Designing an antibody Fv against a Streptomyces DUF433 protein

The target is a DUF433 domain-containing protein from Streptomyces.

Target sequence: MATFPRIVVHAPDAIGGRRVHVDSTILGRATSVRDLVEFFRRAEIPIDEDEIPTTPLIEWRGGGPDVWPAAE

Starting Fv, numbered sequentially along each chain: VH: QVQLVQSGAEVKKPGASVKVSCKASGYTFTSSEINWMRQAPGQGLEWMGWIEPADGYITYADKFQGRVTFTLDTSISTAYMELSRLRSDDTAVYYCARDEGTGPYSFIGAAIWGQGTLVTVSS VL: DVVMTQSPLSLPVTLGQPASISCRSSQSVVDVMGNNWLHWYLQKPGQSPQLLIYLASNRYSGVPDRFSGSGSGTDFTLKISRVEAEDVGVYYCMQSLIEPYTFGQGTKLEIK

All structures and binding outcomes here are computed predictions, not measurements.

Problem 1. Heavy-chain E52 packs against target H10 and forms a salt bridge with R19, while heavy-chain G103 has no stable contact. Classify the E52N, G103S variant as predicted to be affinity-enhancing, affinity-reducing or neutral.

Solution. Neutral, so the starting design remains the baseline. N52 only grazes target H10, and S103 grazes I15. The pose shifts, trading heavy-chain contacts with target R19 for packing near L27, R29 and E38, and these changes may cancel.

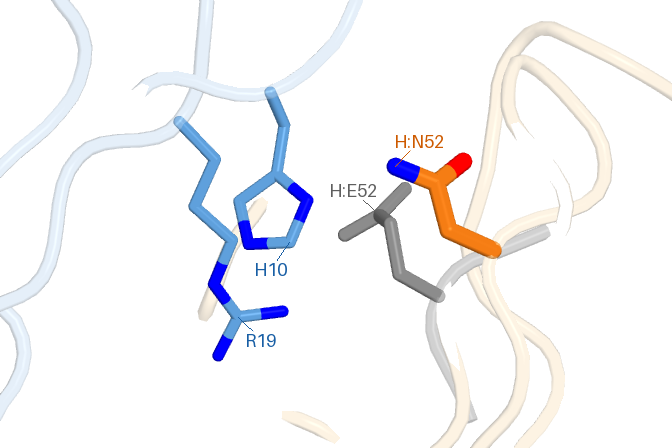
Heavy-chain E52N beside target H10 and R19, with the old side chain gray, the new one orange and target residues blue. Dashes in these pictures mark polar contacts in a single prediction; some don't hold up in repeat predictions, and the text doesn't count them.

Problem 2. Heavy-chain Y57 hydrogen-bonds to target R6 and lies against V8, H10 and R61. Light-chain E99 touches target S24. Does Y57P with E99D improve predicted binding?

Solution. No, it makes predicted binding far worse, and both are dropped. No reliable pose emerges. Proline removes a broad aromatic surface and may distort the loop, but the effects of the two mutations cannot be separated.

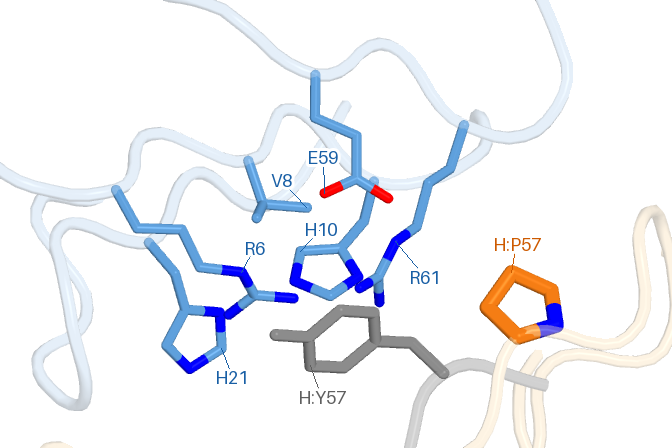
Heavy-chain Y57P among target R6, V8, H10 and R61.

Problem 3. Heavy-chain T28 brushes target A14, and heavy-chain E33 brushes target R19 and I26. Would you expect T28N with E33S to help engage the target?

Solution. No, modelled engagement seems unaffected, and the baseline stands. N28 has no lasting contact and S33 only skims target R19, so there is apparently little to lose or gain.

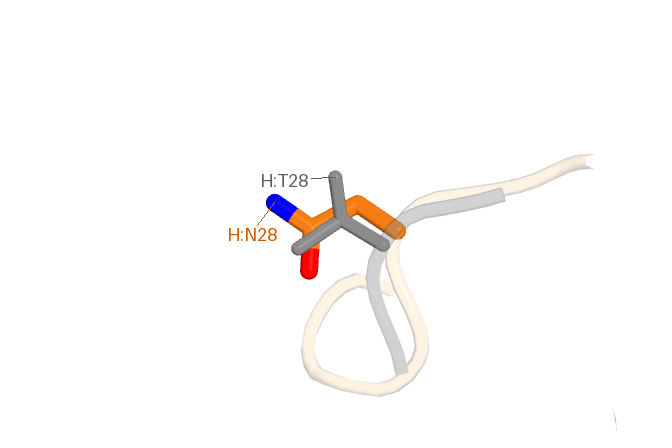
Heavy-chain T28N, with the old binder overlaid on the new pose and no target residue close enough to draw.

Problem 4. Heavy-chain S106, in CDR-H3, makes no consistent contact. If we make S106I, do we lose predicted affinity?

Solution. No, predicted affinity is kept, but without a gain the baseline stays. I106 meets target R29 and the light chain adds packing, perhaps offset by a lost hydrogen bond from the heavy-chain T30 backbone to target R19.

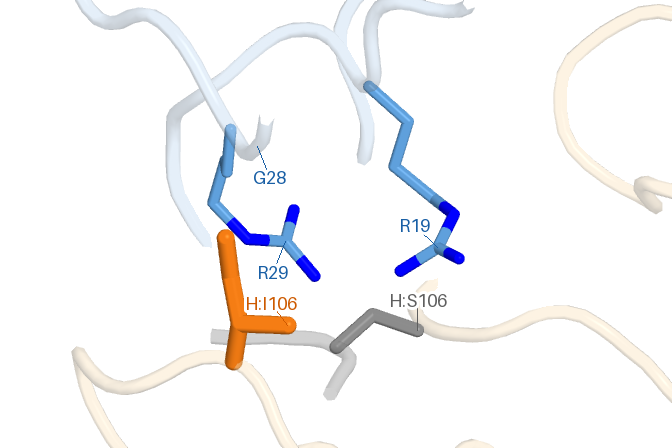
Heavy-chain S106I near target R19, G28 and R29, with the old binder overlaid.

Problem 5. Heavy-chain E33 only just reaches target R19 and I26, and heavy-chain G101, in CDR-H3, has no stable contact. How does the E33S, G101I variant stack up against the baseline?

Solution. Ahead of it in predicted binding, so it becomes the baseline. In a shifted pose, I101 packs against target D13, I15 and R29. Target R19 gives up its bonds to the CDR-H1 backbone for a hydrogen bond with S33 and a salt bridge with heavy-chain D99. Isoleucine plausibly fills space that glycine leaves empty, though this step does not isolate it.

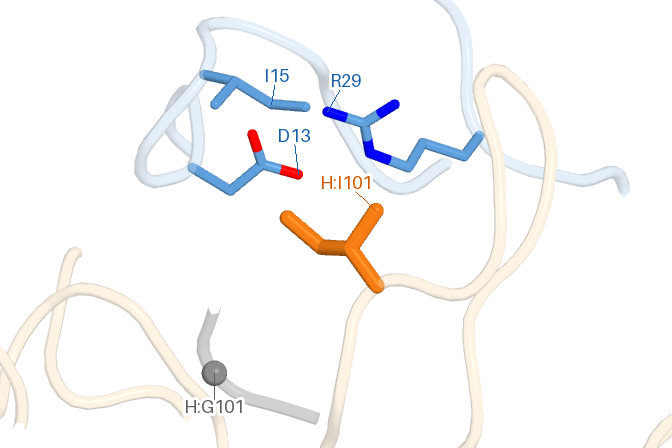
Heavy-chain G101I near target D13, I15 and R29, with the old binder overlaid.

Problem 6. Light-chain V32 nestles against target L27 and the helix residues F39, R42 and A43, and its backbone hydrogen-bonds to R42. What is the net effect of V32Y on binding?

Solution. A large predicted loss, so valine stays. Y32 holds no stable contact, and light-chain M33 and W37 also lose packing. The ring is probably too big for a space that suits valine.

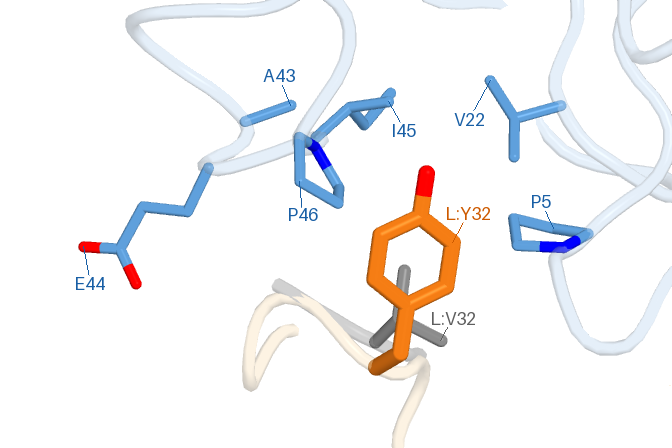
Light-chain V32Y near target V22, A43, E44 and I45, with the old binder overlaid.

Problem 7. The backbone of heavy-chain P104 hydrogen-bonds to target R29, and light-chain I98 grazes target S24 and T25. Is the P104Q, I98V variant affinity-enhancing, affinity-reducing or neutral?

Solution. Affinity-enhancing in the prediction, and both mutations join the baseline. Each position keeps its contacts, and the heavy-chain G103 backbone gains a hydrogen bond to target R29. Removing proline may let CDR-H3 settle, although either mutation could contribute.

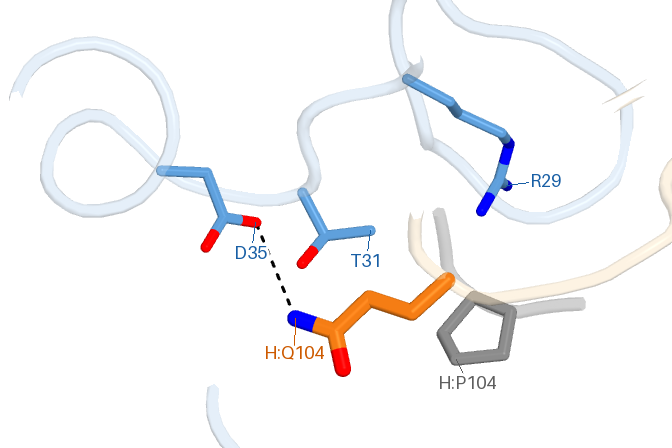
Heavy-chain P104Q beside target R29, T31 and D35.

Problem 8. Light-chain V98, in CDR-L3, lightly touches target S24 and T25. Does V98L improve binding?

Solution. No, predicted binding worsens, and V98 is retained. Leucine packs more fully against the same residues, so the contacts do not explain the loss.

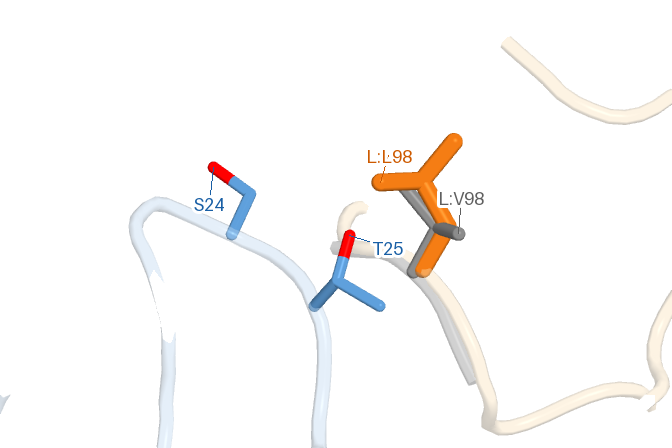
Light-chain V98L beside target S24 and T25.

Problem 9. Heavy-chain F107, in CDR-H3, rests on target R19 and I26. Would you expect F107Q to help engagement?

Solution. No, it is predicted to hinder engagement, so F107 stays. Glutamine still meets target R19 but loses I26, and the bond from heavy-chain G103 to target R29 disappears. A flat, nonpolar ring probably suits both the arginine and the hydrophobic isoleucine better than an amide does.

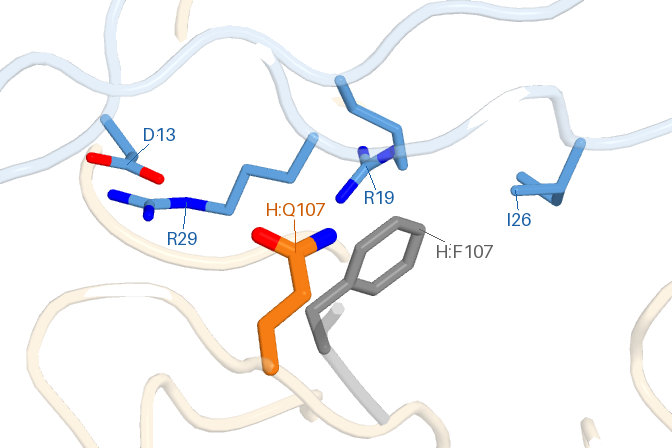
Heavy-chain F107Q among target D13, R19, I26 and R29.

Problem 10. Heavy-chain S106 skims target R29, and light-chain M33 lies against target F39 and R42. If we make S106K and M33W, do we lose affinity?

Solution. Yes, predicted affinity falls sharply, and neither is kept. W33 adds packing with target L27, but K106 finds no steady partner. Backbone hydrogen bonds vanish from heavy-chain G103 and Q104 to target R29, and from light-chain V32 to target R42. Lysine's positive charge near arginine, tryptophan's bulk, or both may be responsible.

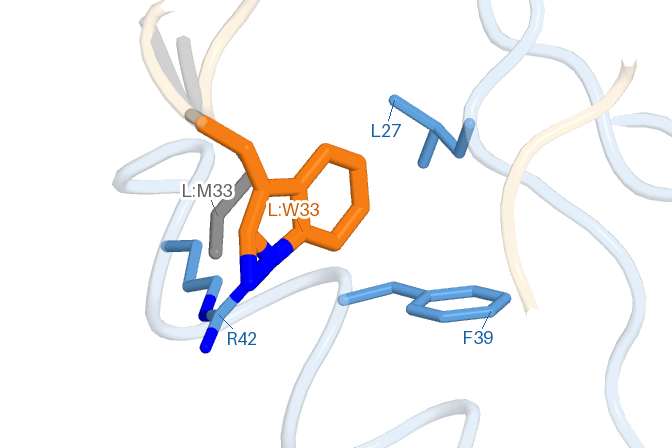
Light-chain M33W near target L27, F39 and R42, with the old binder overlaid.

Problem 11. Heavy-chain S31, in CDR-H1, contacts target A14. How does the S31Y variant stack up against the baseline?

Solution. Roughly level in predicted binding, so serine stays. Tyrosine covers target D13 as well as A14, but extra packing on this loop seems to be worth little.

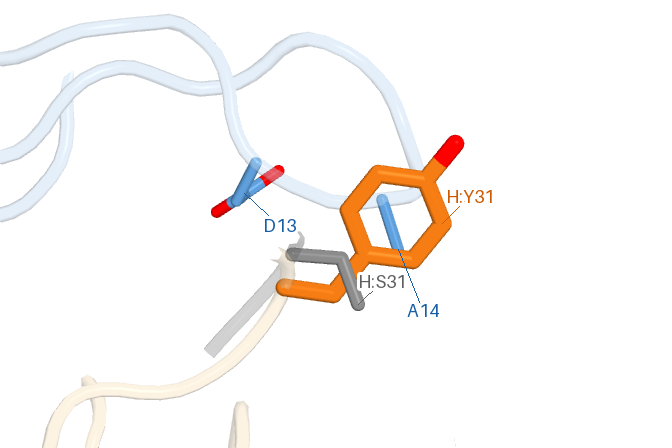
Heavy-chain S31Y beside target D13 and A14.

Problem 12. Heavy-chain I101 packs against target D13, I15 and R29, and heavy-chain F107 against target R19 and I26. What is the net effect of I101R with F107Q?

Solution. A large net loss in predicted binding, and the baseline holds. R101 forms a salt bridge with target D13 and Q107 hydrogen-bonds to R19, but packing on I15, I26 and R29 goes, as does the heavy-chain Q104 bond to target R29. F107Q is already unfavorable alone, and the new polar bonds apparently cannot repay the lost nonpolar contact.

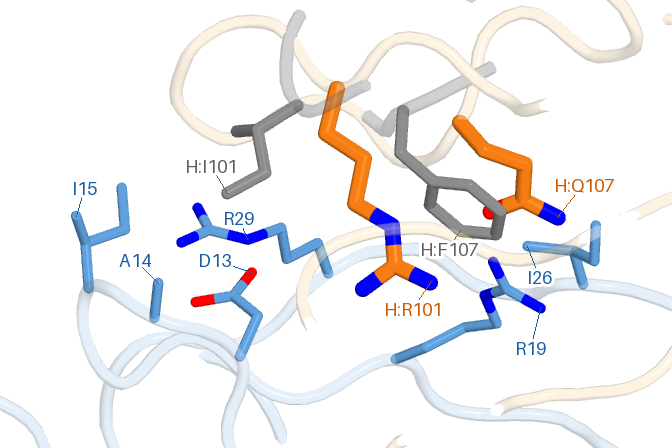
Heavy-chain I101R and F107Q among target D13, I15, R19, I26 and R29.

Problem 13. Heavy-chain S31 touches target A14, and light-chain S96 brushes target I26. Classify the S31G, S96T variant as affinity-enhancing, affinity-reducing or neutral.

Solution. Neutral as computed, and neither is carried forward. G31 grazes target D13 and A14, T96 still brushes I26, and heavy-chain Q104 gains a hydrogen bond to target T31. Together with step 11, this suggests that size matters little at heavy-chain position 31.

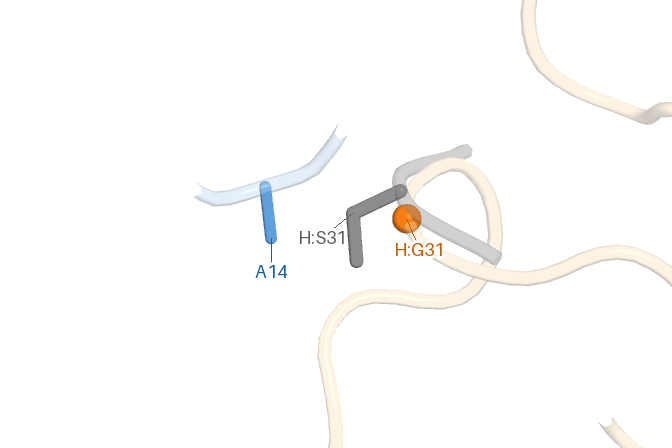
Heavy-chain S31G beside target A14.

Problem 14. In the present baseline, heavy-chain E52, in CDR-H2, makes only glancing contact with target R19. Does E52Y improve binding?

Solution. Yes, predicted binding improves, and Y52 enters the baseline. It packs against target H10 and A11 and hydrogen-bonds to the A11 backbone. Tyrosine likely helps by combining a broad ring with a polar tip, which neither glutamate nor the asparagine of step 1 offers.

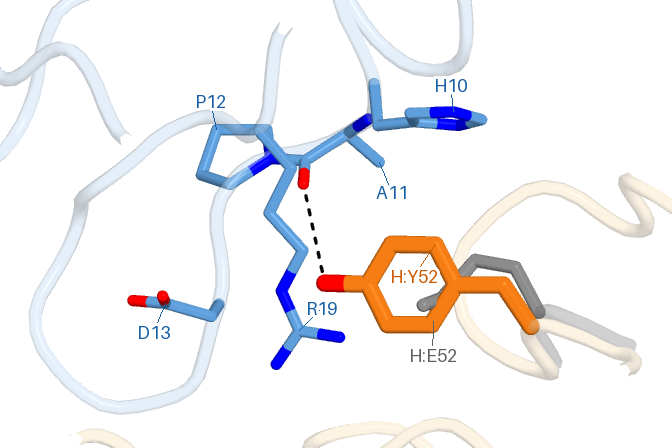
Heavy-chain E52Y among target H10, A11, P12, D13 and R19.

Problem 15. Heavy-chain Y105 touches target F39 and pairs backbone to backbone with R29. Light-chain L97 pairs likewise with target I26 and packs against T25 and I26. Would you expect Y105D with L97V to help engagement?

Solution. No, modelled engagement seems unaffected, and the baseline is unchanged. D105 loses steady contact and heavy-chain G103 loses its bond to target R29, while V97 keeps its hold on I26. New packing by heavy-chain W50 and light-chain M33 and V98 may compensate.

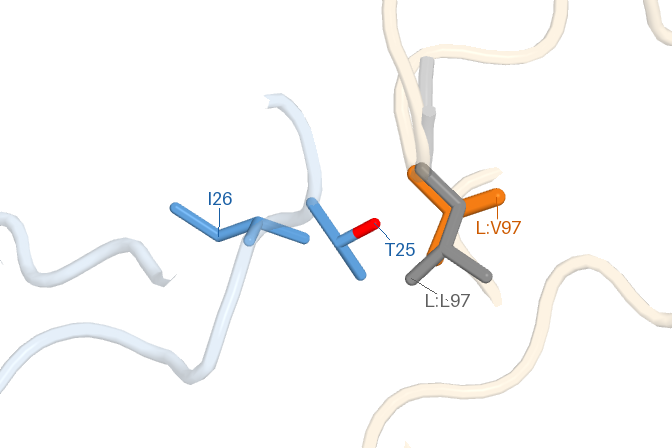
Light-chain L97V beside target T25 and I26.

Problem 16. Heavy-chain S33 hydrogen-bonds to target R19. If we make S33A, do we lose affinity?

Solution. No, predicted affinity is kept, though serine remains in the baseline. Alanine scarcely reaches target R19, and light-chain E99 gains packing on target S24. The serine's hydrogen bond appears dispensable.

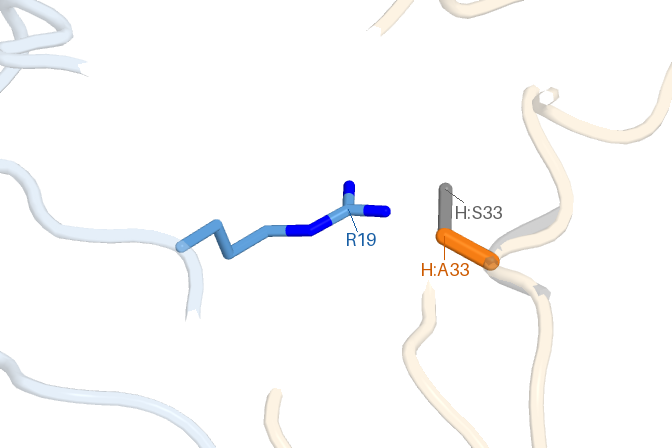
Heavy-chain S33A beside target R19.

The best design overall carries heavy-chain E33S, E52Y, G101I and P104Q with light-chain I98V. Its predicted binding is far better than that of the start, and its interface is modelled with confidence.

Final sequence: VH: QVQLVQSGAEVKKPGASVKVSCKASGYTFTSSSINWMRQAPGQGLEWMGWIYPADGYITYADKFQGRVTFTLDTSISTAYMELSRLRSDDTAVYYCARDEITGQYSFIGAAIWGQGTLVTVSS VL: DVVMTQSPLSLPVTLGQPASISCRSSQSVVDVMGNNWLHWYLQKPGQSPQLLIYLASNRYSGVPDRFSGSGSGTDFTLKISRVEAEDVGVYYCMQSLVEPYTFGQGTKLEIK

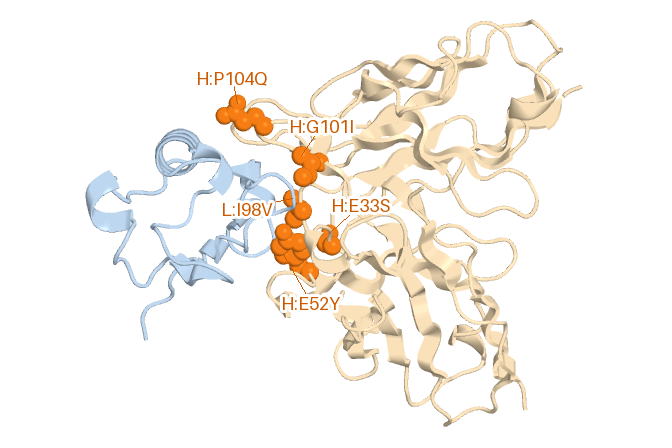
The final complex, with the target pale blue, the binder pale orange and side chains that differ from the start as orange spheres.

On the heavy chain, the predictions favor aromatic residues around target H10, supplied by W50, Y52 and Y57, with D55 pairing with target R61. In CDR-H3 they favor hydrophobic side chains at 101 and 107, acidic D99 facing target R19, and a backbone at 103 to 105 placed to hydrogen-bond with target R29. Heavy-chain position 31 is tolerant, and 33 accepts serine or alanine.

On the light chain, they favor compact V32 and flexible M33 against the target helix, an aliphatic residue at 97 pairing with the strand at target I26, and valine over leucine at 98. They argue against a bulky ring at light-chain 32 and against exchanging the nonpolar packing of heavy-chain 101 and 107 for polar bonds. Heavy-chain P57, R101 and K106 and light-chain W33 also warrant caution, though each is seen only alongside another mutation.